The starting design is a 121-residue nanobody set against a mostly helical surface of a bacterial HPt domain-containing protein. All structures, and the effect of every change on binding, are inferred by computation rather than measured.

Target: MSEMTRESVLHDMQEAADRMGLDLEDLQEMIVDVLDDFQEKVKQLQEALNTGDHSTVKAISHDIKGAAANYGLELPSQLASEVEKDFEGQPLEAAKKLVAVVETLCGLNLDQE

Starting binder: QVQLVESGGGLVQAGGSLRLSCAASGFIFSNAIYHWYRQAPGKEREWVAAIIVSLDKTHYADSVKGRFTISRDNAKNTVYLQMNSLKPEDTAVYYCNVVTLDDDDDFLQYWGQGTQVTVSA

Structure prediction before any mutation:
């Protein structure tokens, strides 16, 4: 697993901005709300895993995967994809990693220049 | 293939309101994110608002926060931008944009042709 730094995440966000024809500053204005949404969703994901609600696990992980990819957040997108695909195997470990990655992203001050 | 058609633009006096619509024809994946952008003559395109469909969450540029509201009607594949307390600075062509991933994880992006909003002093 490659090391996730503020600089590497901002680089990936710049690539996403370029794909959309936007300035990075536009994504930076959104990103706190996006990460707040992810924090809520990973909590719901863990609860669904604990109760065996597999359809909710798949739906939430699919939604996080797509939203993260759209904003250039590659690692959470990859982990959400693992949760979506691995709920028949070991989705709890991928979900724990996803929670940790979301918490790390929240601490990187991605909305600042 | 998705097509986006904006409507609801027009001429309004400062302090007035308009509601823009963005109707999507075709299938929209639940991971979609709708954006509104605007572009005034001679200026760069400016992001205005977004709604993340799956999360039902919205966010706004500082210049419009508190005055504009983005919302959606999932049954009609339509997103709205309610614009209140309009200022001459809001004069622009407003564009709807959708970004999404398909079932093969291919990135898809669609733009509307825009609708003109003109705010007179």
């Amino acid at each position: 697993m490659s090391e996730m730094t503020r600089e590497s995440v901002l680089h990936d966000m710049q690539e996403a901005a370029d794909r959309m024809g936007l300035d990075l500053e536009d994504l930076q204005e959104m990103i706190v709300d996006v990460l707040d949404d992810f924090q809520e969703k990973v909590k719901q994901l863990q609860e669904a895993l604990n109760t065996g609600d597999h359809s909710t696990v798949k739906a939430i992980s699919h939604d996080i995967k797509g939203a993260a990819a759209n904003y250039g957040l590659e690692l959470p997108s990859q982990l959400a994809s693992e949760v979506e695909k691995d709920f028949e195997g070991q989705p709890l470990e991928a979900a724990k990693k996803l929670v940790a990655v979301v918490e790390t992203l929240c601490g990187l001050n991605l909305d600042q220049e | 293939q998705v097509q986006l058609v904006e409507s609801g633009g027009g001429l309004v006096q400062a302090g007035g309101s308009l509601r823009l619509s963005c109707a999507a024809s075709g299938f929209i994946f639940s991971n979609a994110i709708y954006h509104w952008y605007r572009q005034a003559p001679g200026k760069e395109r400016e992001w205005v608002a977004a709604i993340i469909v799956s999360l039902d969450k919205t966010h706004y540029a500082d210049s419009v926060k508190g005055r504009f509201t983005i919302s959606r009607d999932n049954a009609k594949n339509t997103v709205y931008l309610q614009m209140n307390s309009l200022k001459p600075e809001d004069t622009a062509v407003y564009y709807c944009n959708v970004v999404t991933l398909d079932d093969d994880d291919d990135f898809l992006q669609y733009w509307g042709q825009g609708t003109q909003v003109t705010v007179s002093a």

Residues are numbered sequentially along each chain, not by an antibody scheme. The binder's Ile33 and His35 in CDR1, Trp47 in the framework and His59 in CDR2 cover a hydrophobic patch formed by the target's Met30 and Tyr71. Also in CDR2, Leu55 and Lys57 lie against target Asp37. From CDR3, Val99 meets target Met20 and Asn70, Leu101 rests on target Gly66 and Ala69, and Asp105 forms a salt bridge with target Lys65. Each round alters the working design, meaning the best sequence so far.

With F29S in round 1, predicted binding comes out about equal to that of the starting design. Phe29 in CDR1 has no lasting contact with the target, and the much smaller serine only grazes target His62. Binder Ile52 also settles against target Tyr71, to no evident benefit, so the phenylalanine stays.

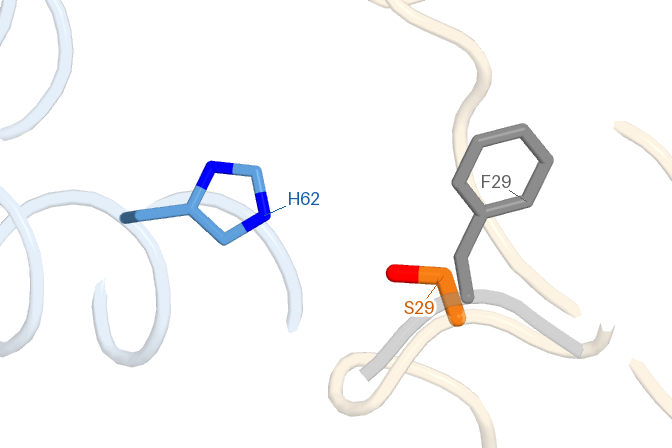
F29S beside target His62, with the old side chain in gray, the new one in orange and target residues in blue. In every panel, a dashed line is a polar contact in that particular model; the discussion ignores those that don't recur across predictions.

In round 2, the N31Y+A50M mutant looks like a step backward in the prediction. Beforehand, binder Asn31 lies against target Gly66, and binder Ala50 just reaches target Tyr71. Both replacements are larger and could crowd the interface, but the variant cannot be placed reliably, and neither change can be singled out.

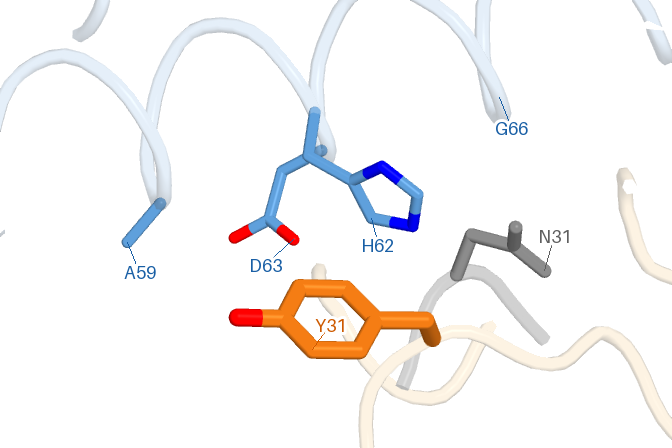
N31Y with target Ala59, His62, Asp63 and Gly66.

Round 3 tries A50I alone, and its computed effect on binding is unfavorable. Again no dependable pose emerges. Since isoleucine and methionine both appear in weaker variants, the space between binder position 50 and target Tyr71 probably suits a small side chain, even in these hydrophobic surroundings.

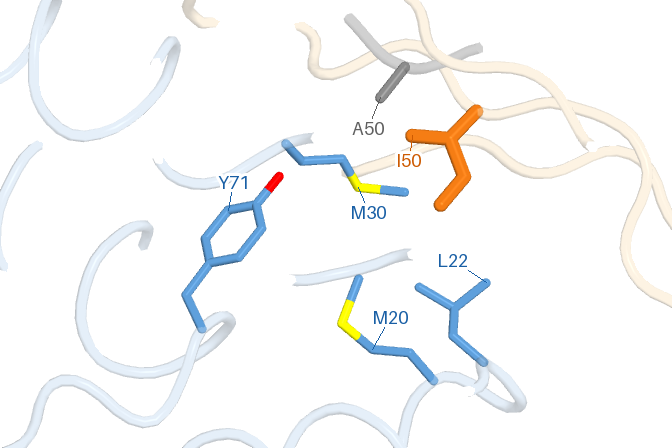
A50I among target Met20, Leu22, Met30 and Tyr71.

Swapped into the working design in round 4, T100G+L108G boosts predicted binding. The contacts do not explain why: binder position 100 skims target Asn70 before and after, and position 108 has no steady partner in either form. Glycine permits backbone angles that other residues resist, so CDR3 may settle more comfortably. Both changes are carried forward.

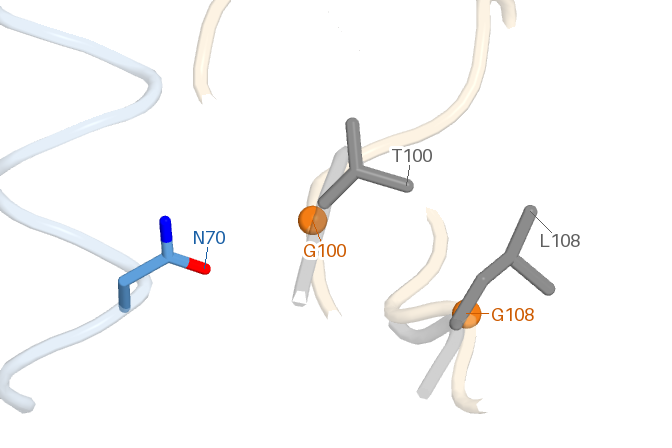
T100G+L108G, shown with target Asn70.

Round 5 compares G100D+F107Y with this new working design, and its modelled binding is judged far worse. Binder Gly100 had been at the edge of target Asn70, with binder Phe107 against target Arg19, and now the complex has no reliable arrangement. Aspartate adds charge and restricts the backbone, while tyrosine adds a hydroxyl. This round alone cannot separate their effects.

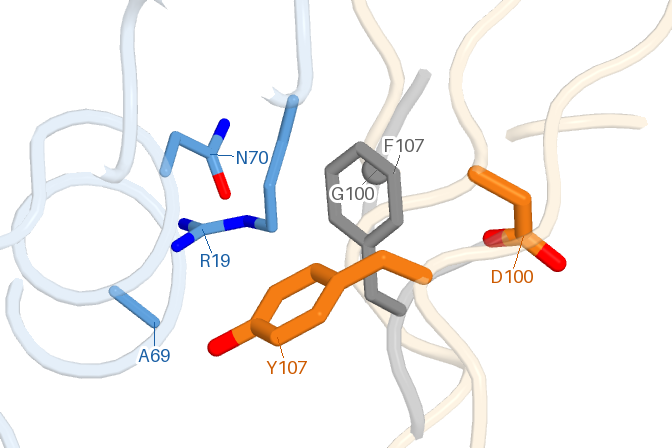
G100D+F107Y near target Arg19, Ala69 and Asn70.

With N31Y+L101W in round 6, binding is predicted to be weaker than for the working design. Binder Tyr31 preserves the asparagine's contact with target Gly66 and its backbone hydrogen bond to target Asn70. Binder Leu101, however, spans target Lys65, Gly66 and Ala69, whereas tryptophan retains only Ala69. Binder Asp105 also stops leaning on Lys65, although binder His35 gains target Leu22. The losses suggest that the broad ring fits this stretch of helix poorly, but that change is not tested alone.

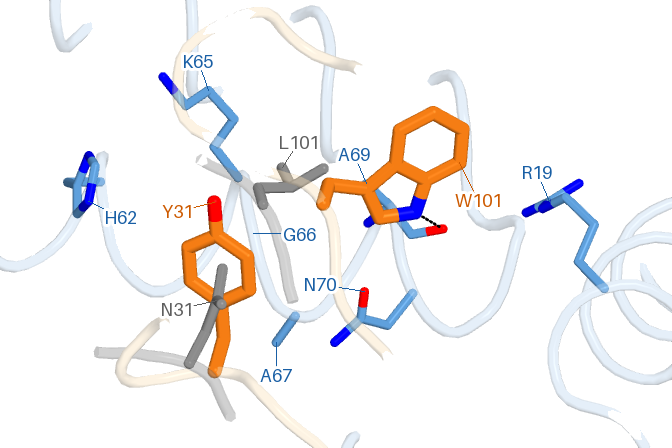
N31Y+L101W with target residues including Lys65, Gly66, Ala69 and Asn70.

The D105R mutant of round 7 looks like a setback for predicted binding. Binder Asp105 lies along target Lys65 and pairs with its positive charge, while arginine finds no stable partner. Reversing the charge removes the salt bridge and probably turns an attraction into a repulsion.

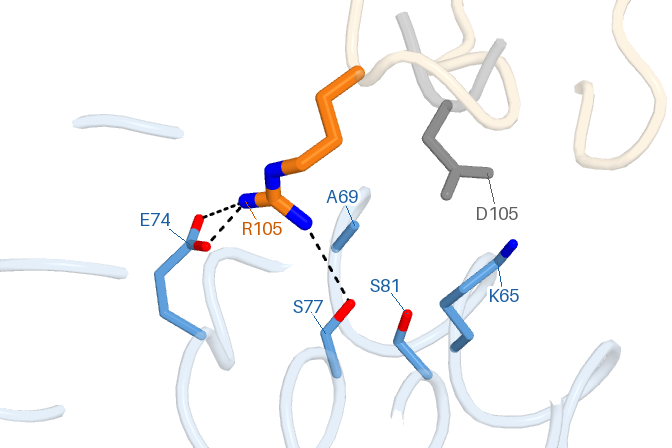
D105R with target Lys65, Ala69, Glu74, Ser77 and Ser81.

For I52R+H59Y in round 8, the computed effect on binding is strongly unfavorable. In the working design, binder Ile52 sits lightly by target Met30, Val34 and Tyr71, while binder His59 covers Met30 and hydrogen-bonds to target Asp33. The variant yields no trustworthy pose. Arginine would bring a charge into a greasy area, and tyrosine may be too long to reproduce the histidine's bond.

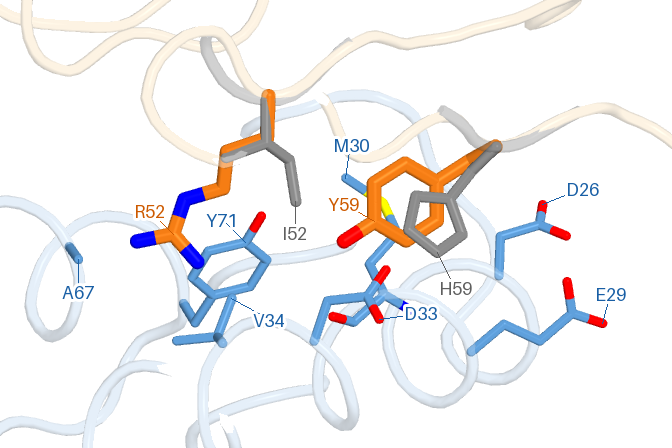
I52R+H59Y laid onto the earlier design's pose, with target residues including Met30, Asp33, Val34 and Tyr71.

Introduced in round 9, I33Y+H35V severely impairs predicted binding. Binder Ile33 had rested on target Asn70 and Tyr71, with binder His35 brushing target Met20. Enlarging one side chain while shrinking its neighbor may spoil the shape of this surface, but without a credible pose the cause remains open.

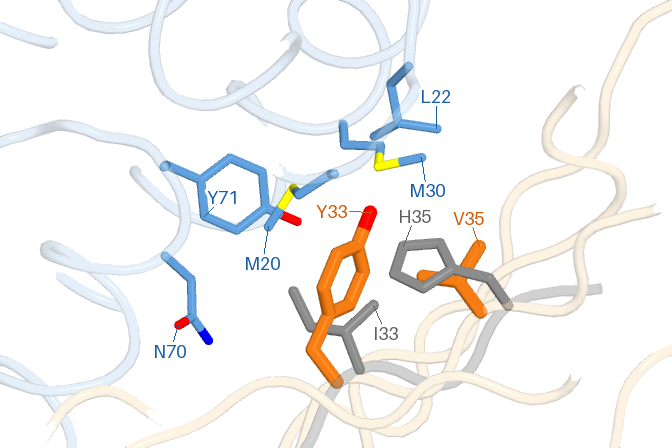
I33Y+H35V facing target Met20, Leu22, Met30, Asn70 and Tyr71.

Round 10 sets I33L+K57G against the working design, and its modelled binding is judged worse. Binder Leu33 holds on to target Tyr71 but lets go of Asn70, and glycine removes the side chain that binder Lys57 laid against acidic target Asp33. Either loss could matter, and a new contact between binder Ile52 and target Tyr71 does not appear to compensate.

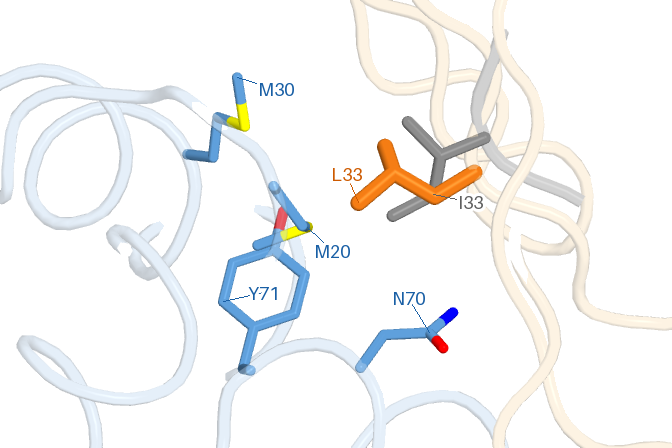
I33L with target Met20, Met30, Asn70 and Tyr71.

With S30R+K57N in round 11, expected binding comes out far weaker. Binder Ser30 had only skimmed target His62, and binder Lys57 had lain on target Asp33. The variant's placement is too uncertain to read new contacts. Arginine may be awkwardly large near His62, and asparagine withdraws a positive charge from an acidic part of the target.

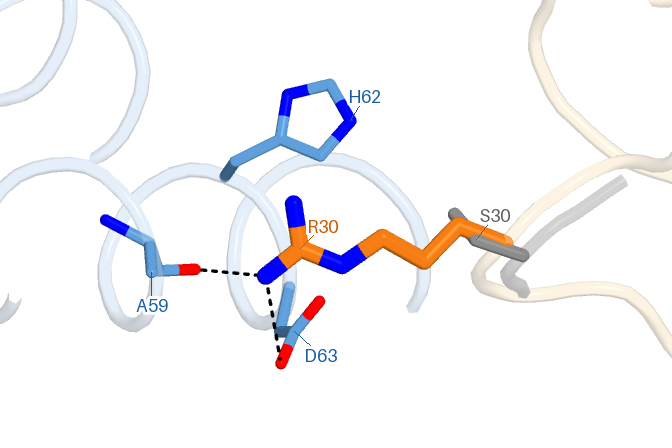
S30R near target Ala59, His62 and Asp63.

In round 12, the K57L+L101R mutant looks like a large step backward in the prediction. Binder Leu57 touches target Asp33 and Asp37 but cannot complement their charge. Binder Arg101 keeps target Ala69 and makes a salt bridge with target Glu74, yet it also approaches positively charged target Arg19. Elsewhere, binder Ile52 and Leu55 gain hydrophobic contacts, while binder Asp105 loses its bridge to target Lys65. A new salt bridge has to be weighed against everything that moves around it.

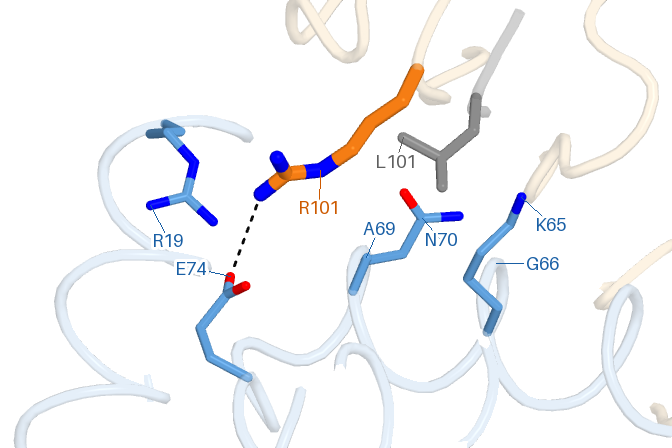
L101R with target residues including Arg19, Lys65, Ala69 and Glu74.

Round 13 tests H59I, whose predicted effect on binding is strongly unfavorable. No convincing pose remains. Isoleucine could in principle cover target Met30, but its branched hydrocarbon cannot replace the histidine's hydrogen bond to target Asp33. Together with the tyrosine variant in round 8, this suggests that the site favors a compact ring with a well-placed polar group.

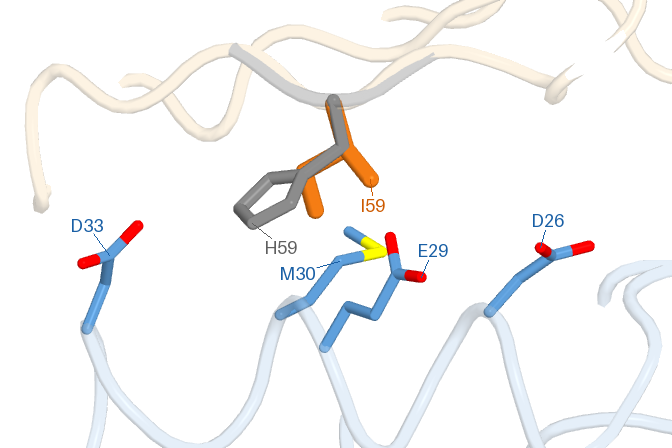
H59I laid onto the earlier design's pose, with target Asp26, Glu29, Met30 and Asp33.

Placed in the working design in round 14, F107Y improves modelled binding. Binder Tyr107 lies against target Arg19 just as phenylalanine did, so the contacts show no clear cause, though a hydroxyl may suit this polar neighborhood. The change is kept. It also points to G100D, alone or in combination, as the trouble in round 5.

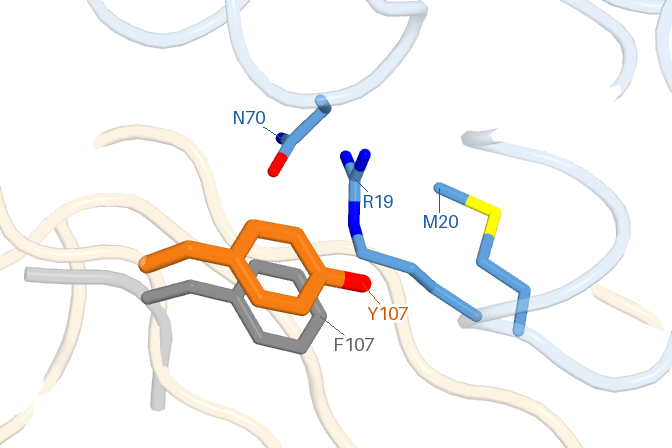
F107Y beside target Arg19, Met20 and Asn70.

Round 15 weighs L55M+V99K against the updated working design, and its predicted binding is judged worse. Binder Met55 retains target Val34 and Asp37 but loses Asp33. Binder Lys99 still meets target Met20, now bringing a charge toward a hydrophobic side chain, which may be costly. Binder Tyr107 gains a hydrogen bond to target Arg19 and a contact with Asn70, but binder Ala50 leaves target Met30 and binder Gln109 loses its bond to the Arg19 backbone.

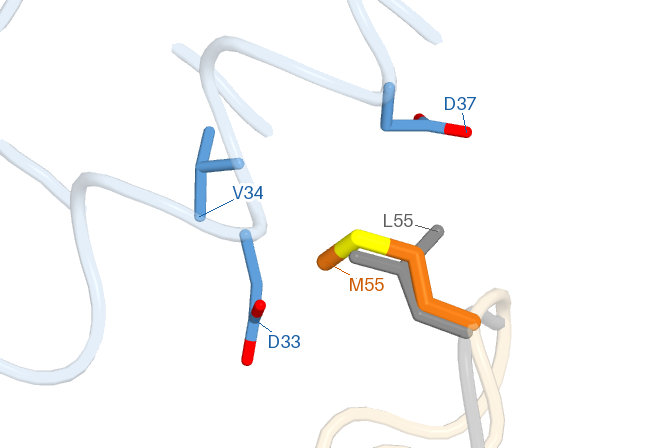
L55M with target Asp33, Val34 and Asp37.

With I33F+D106P in round 16, computed binding comes out stronger, and the binder shifts on the target. Where binder Ile33 touched target Met30, Asn70 and Tyr71, phenylalanine nestles among Val34, Asp37, Phe38, Ala67 and Tyr71, a largely hydrophobic site suited to an aromatic ring. Binder Asp106 had no steady partner, whereas proline rests on target Ala69 and makes a backbone hydrogen bond to Asn70, perhaps also stiffening CDR3.

In the new pose, binder Asn31 trades target Gly66 and Asn70 for hydrogen bonds with Lys41 and Asp63, and binder Ser30 gives up a bond to target His62. Both changes make new contacts, so neither can take sole credit, and both are carried forward.

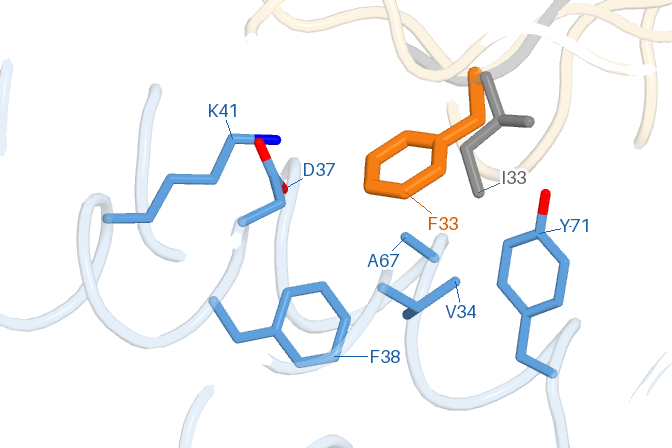
I33F with the old binder laid onto the new pose, among target Val34, Asp37, Phe38, Lys41, Ala67 and Tyr71.

The V53P+K57I mutant of round 17 looks like a major loss for predicted binding. Binder position 53 has no steady target contact either way, and binder Ile57 still touches target Asp33, though without lysine's charge. The pose moves: binder Asp103 reaches target Lys65 and Lys85, but binder Asn31 loses its hydrogen bonds to target Lys41 and Asp63, and binder Phe33 slips off target Val34. Proline may distort CDR2, the missing charge may matter, or both.

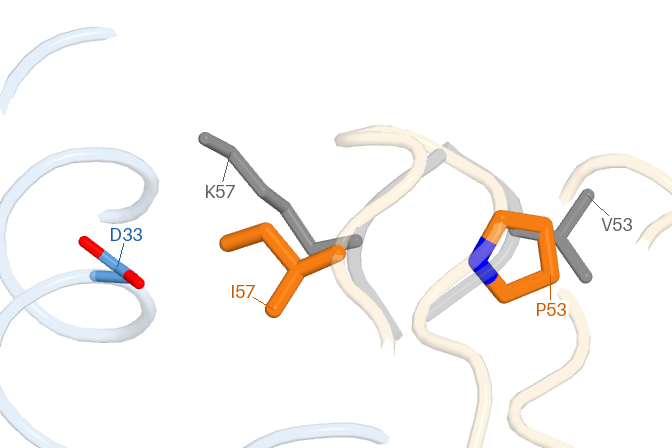
V53P+K57I near target Asp33, with the old binder laid onto the new pose.

For K57I+D102Y in round 18, the modelled effect on binding is strongly unfavorable. Binder Ile57 contacts target Asp33 and Val34, while binder position 102 exchanges a glancing touch on target His62 for one on Gly66. The pose moves again, drawing binder Asn31 away from its hydrogen bonds with target Lys41 and Asp63 and toward His62 and Gly66. Sharing K57I with the previous round makes the loss of lysine a plausible cause, though it is never isolated.

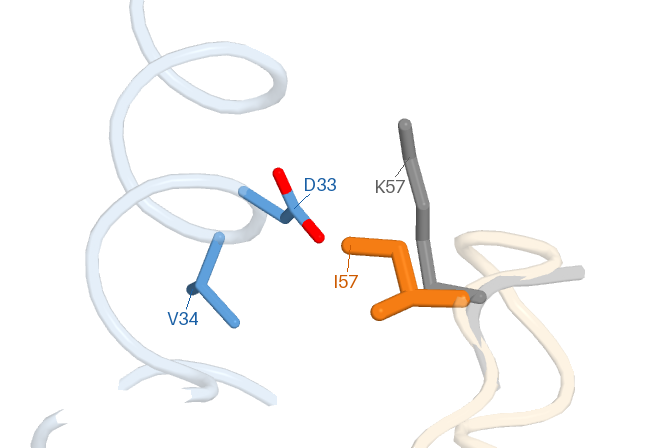
K57I near target Asp33 and Val34, with the old binder laid onto the new pose.

The best design overall is the one from round 16. It carries I33F+T100G+D106P+F107Y+L108G, has a confidently modelled interface, and is predicted to bind far better than the start.

Final binder: QVQLVESGGGLVQAGGSLRLSCAASGFIFSNAFYHWYRQAPGKEREWVAAIIVSLDKTHYADSVKGRFTISRDNAKNTVYLQMNSLKPEDTAVYYCNVVGLDDDDPYGQYWGQGTQVTVSA

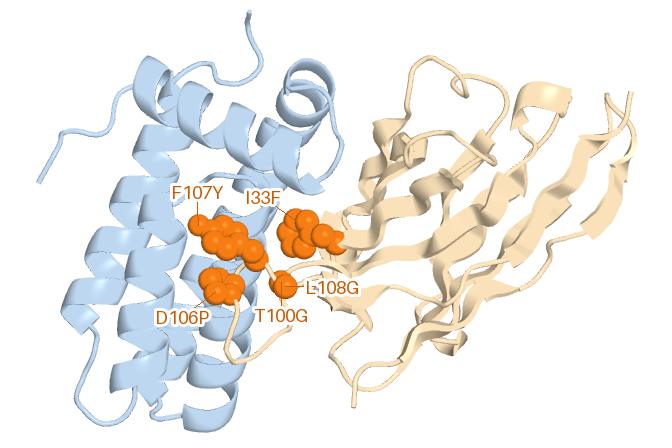
The whole final complex, with the target in pale blue, the binder in pale orange and side chains that differ from the start as orange spheres.

Against this target, the predictions favor a closely fitted hydrophobic center bordered by polar contacts. At the center, the binder's aromatic Phe33 sits by target Val34, Phe38 and Tyr71, while binder His35, Trp47 and a small Ala50 cover target Met30. Along the acidic helix, they favor binder His59 for its hydrogen bond to target Asp33, with nonpolar Ile52 and Leu55 and positive Lys57 nearby. Every variant lacking that lysine fares worse, although each carries another change. Binder Asn31 supplies hydrogen bonds to target Lys41 and Asp63. In CDR3, the favored combination is glycine at 100 and 108, proline at 106 against target Ala69, and tyrosine at 107, which lies on target Arg19 and, in the final pose, hydrogen-bonds to Glu74.

The predictions argue most directly against enlarging binder Ala50, replacing His59, or putting a positive charge at 105 while it faces target Lys65, a pairing absent from the final pose. Paired changes also cast doubt on charged side chains at binder positions 52, 99 and 100, and on tryptophan or arginine at 101.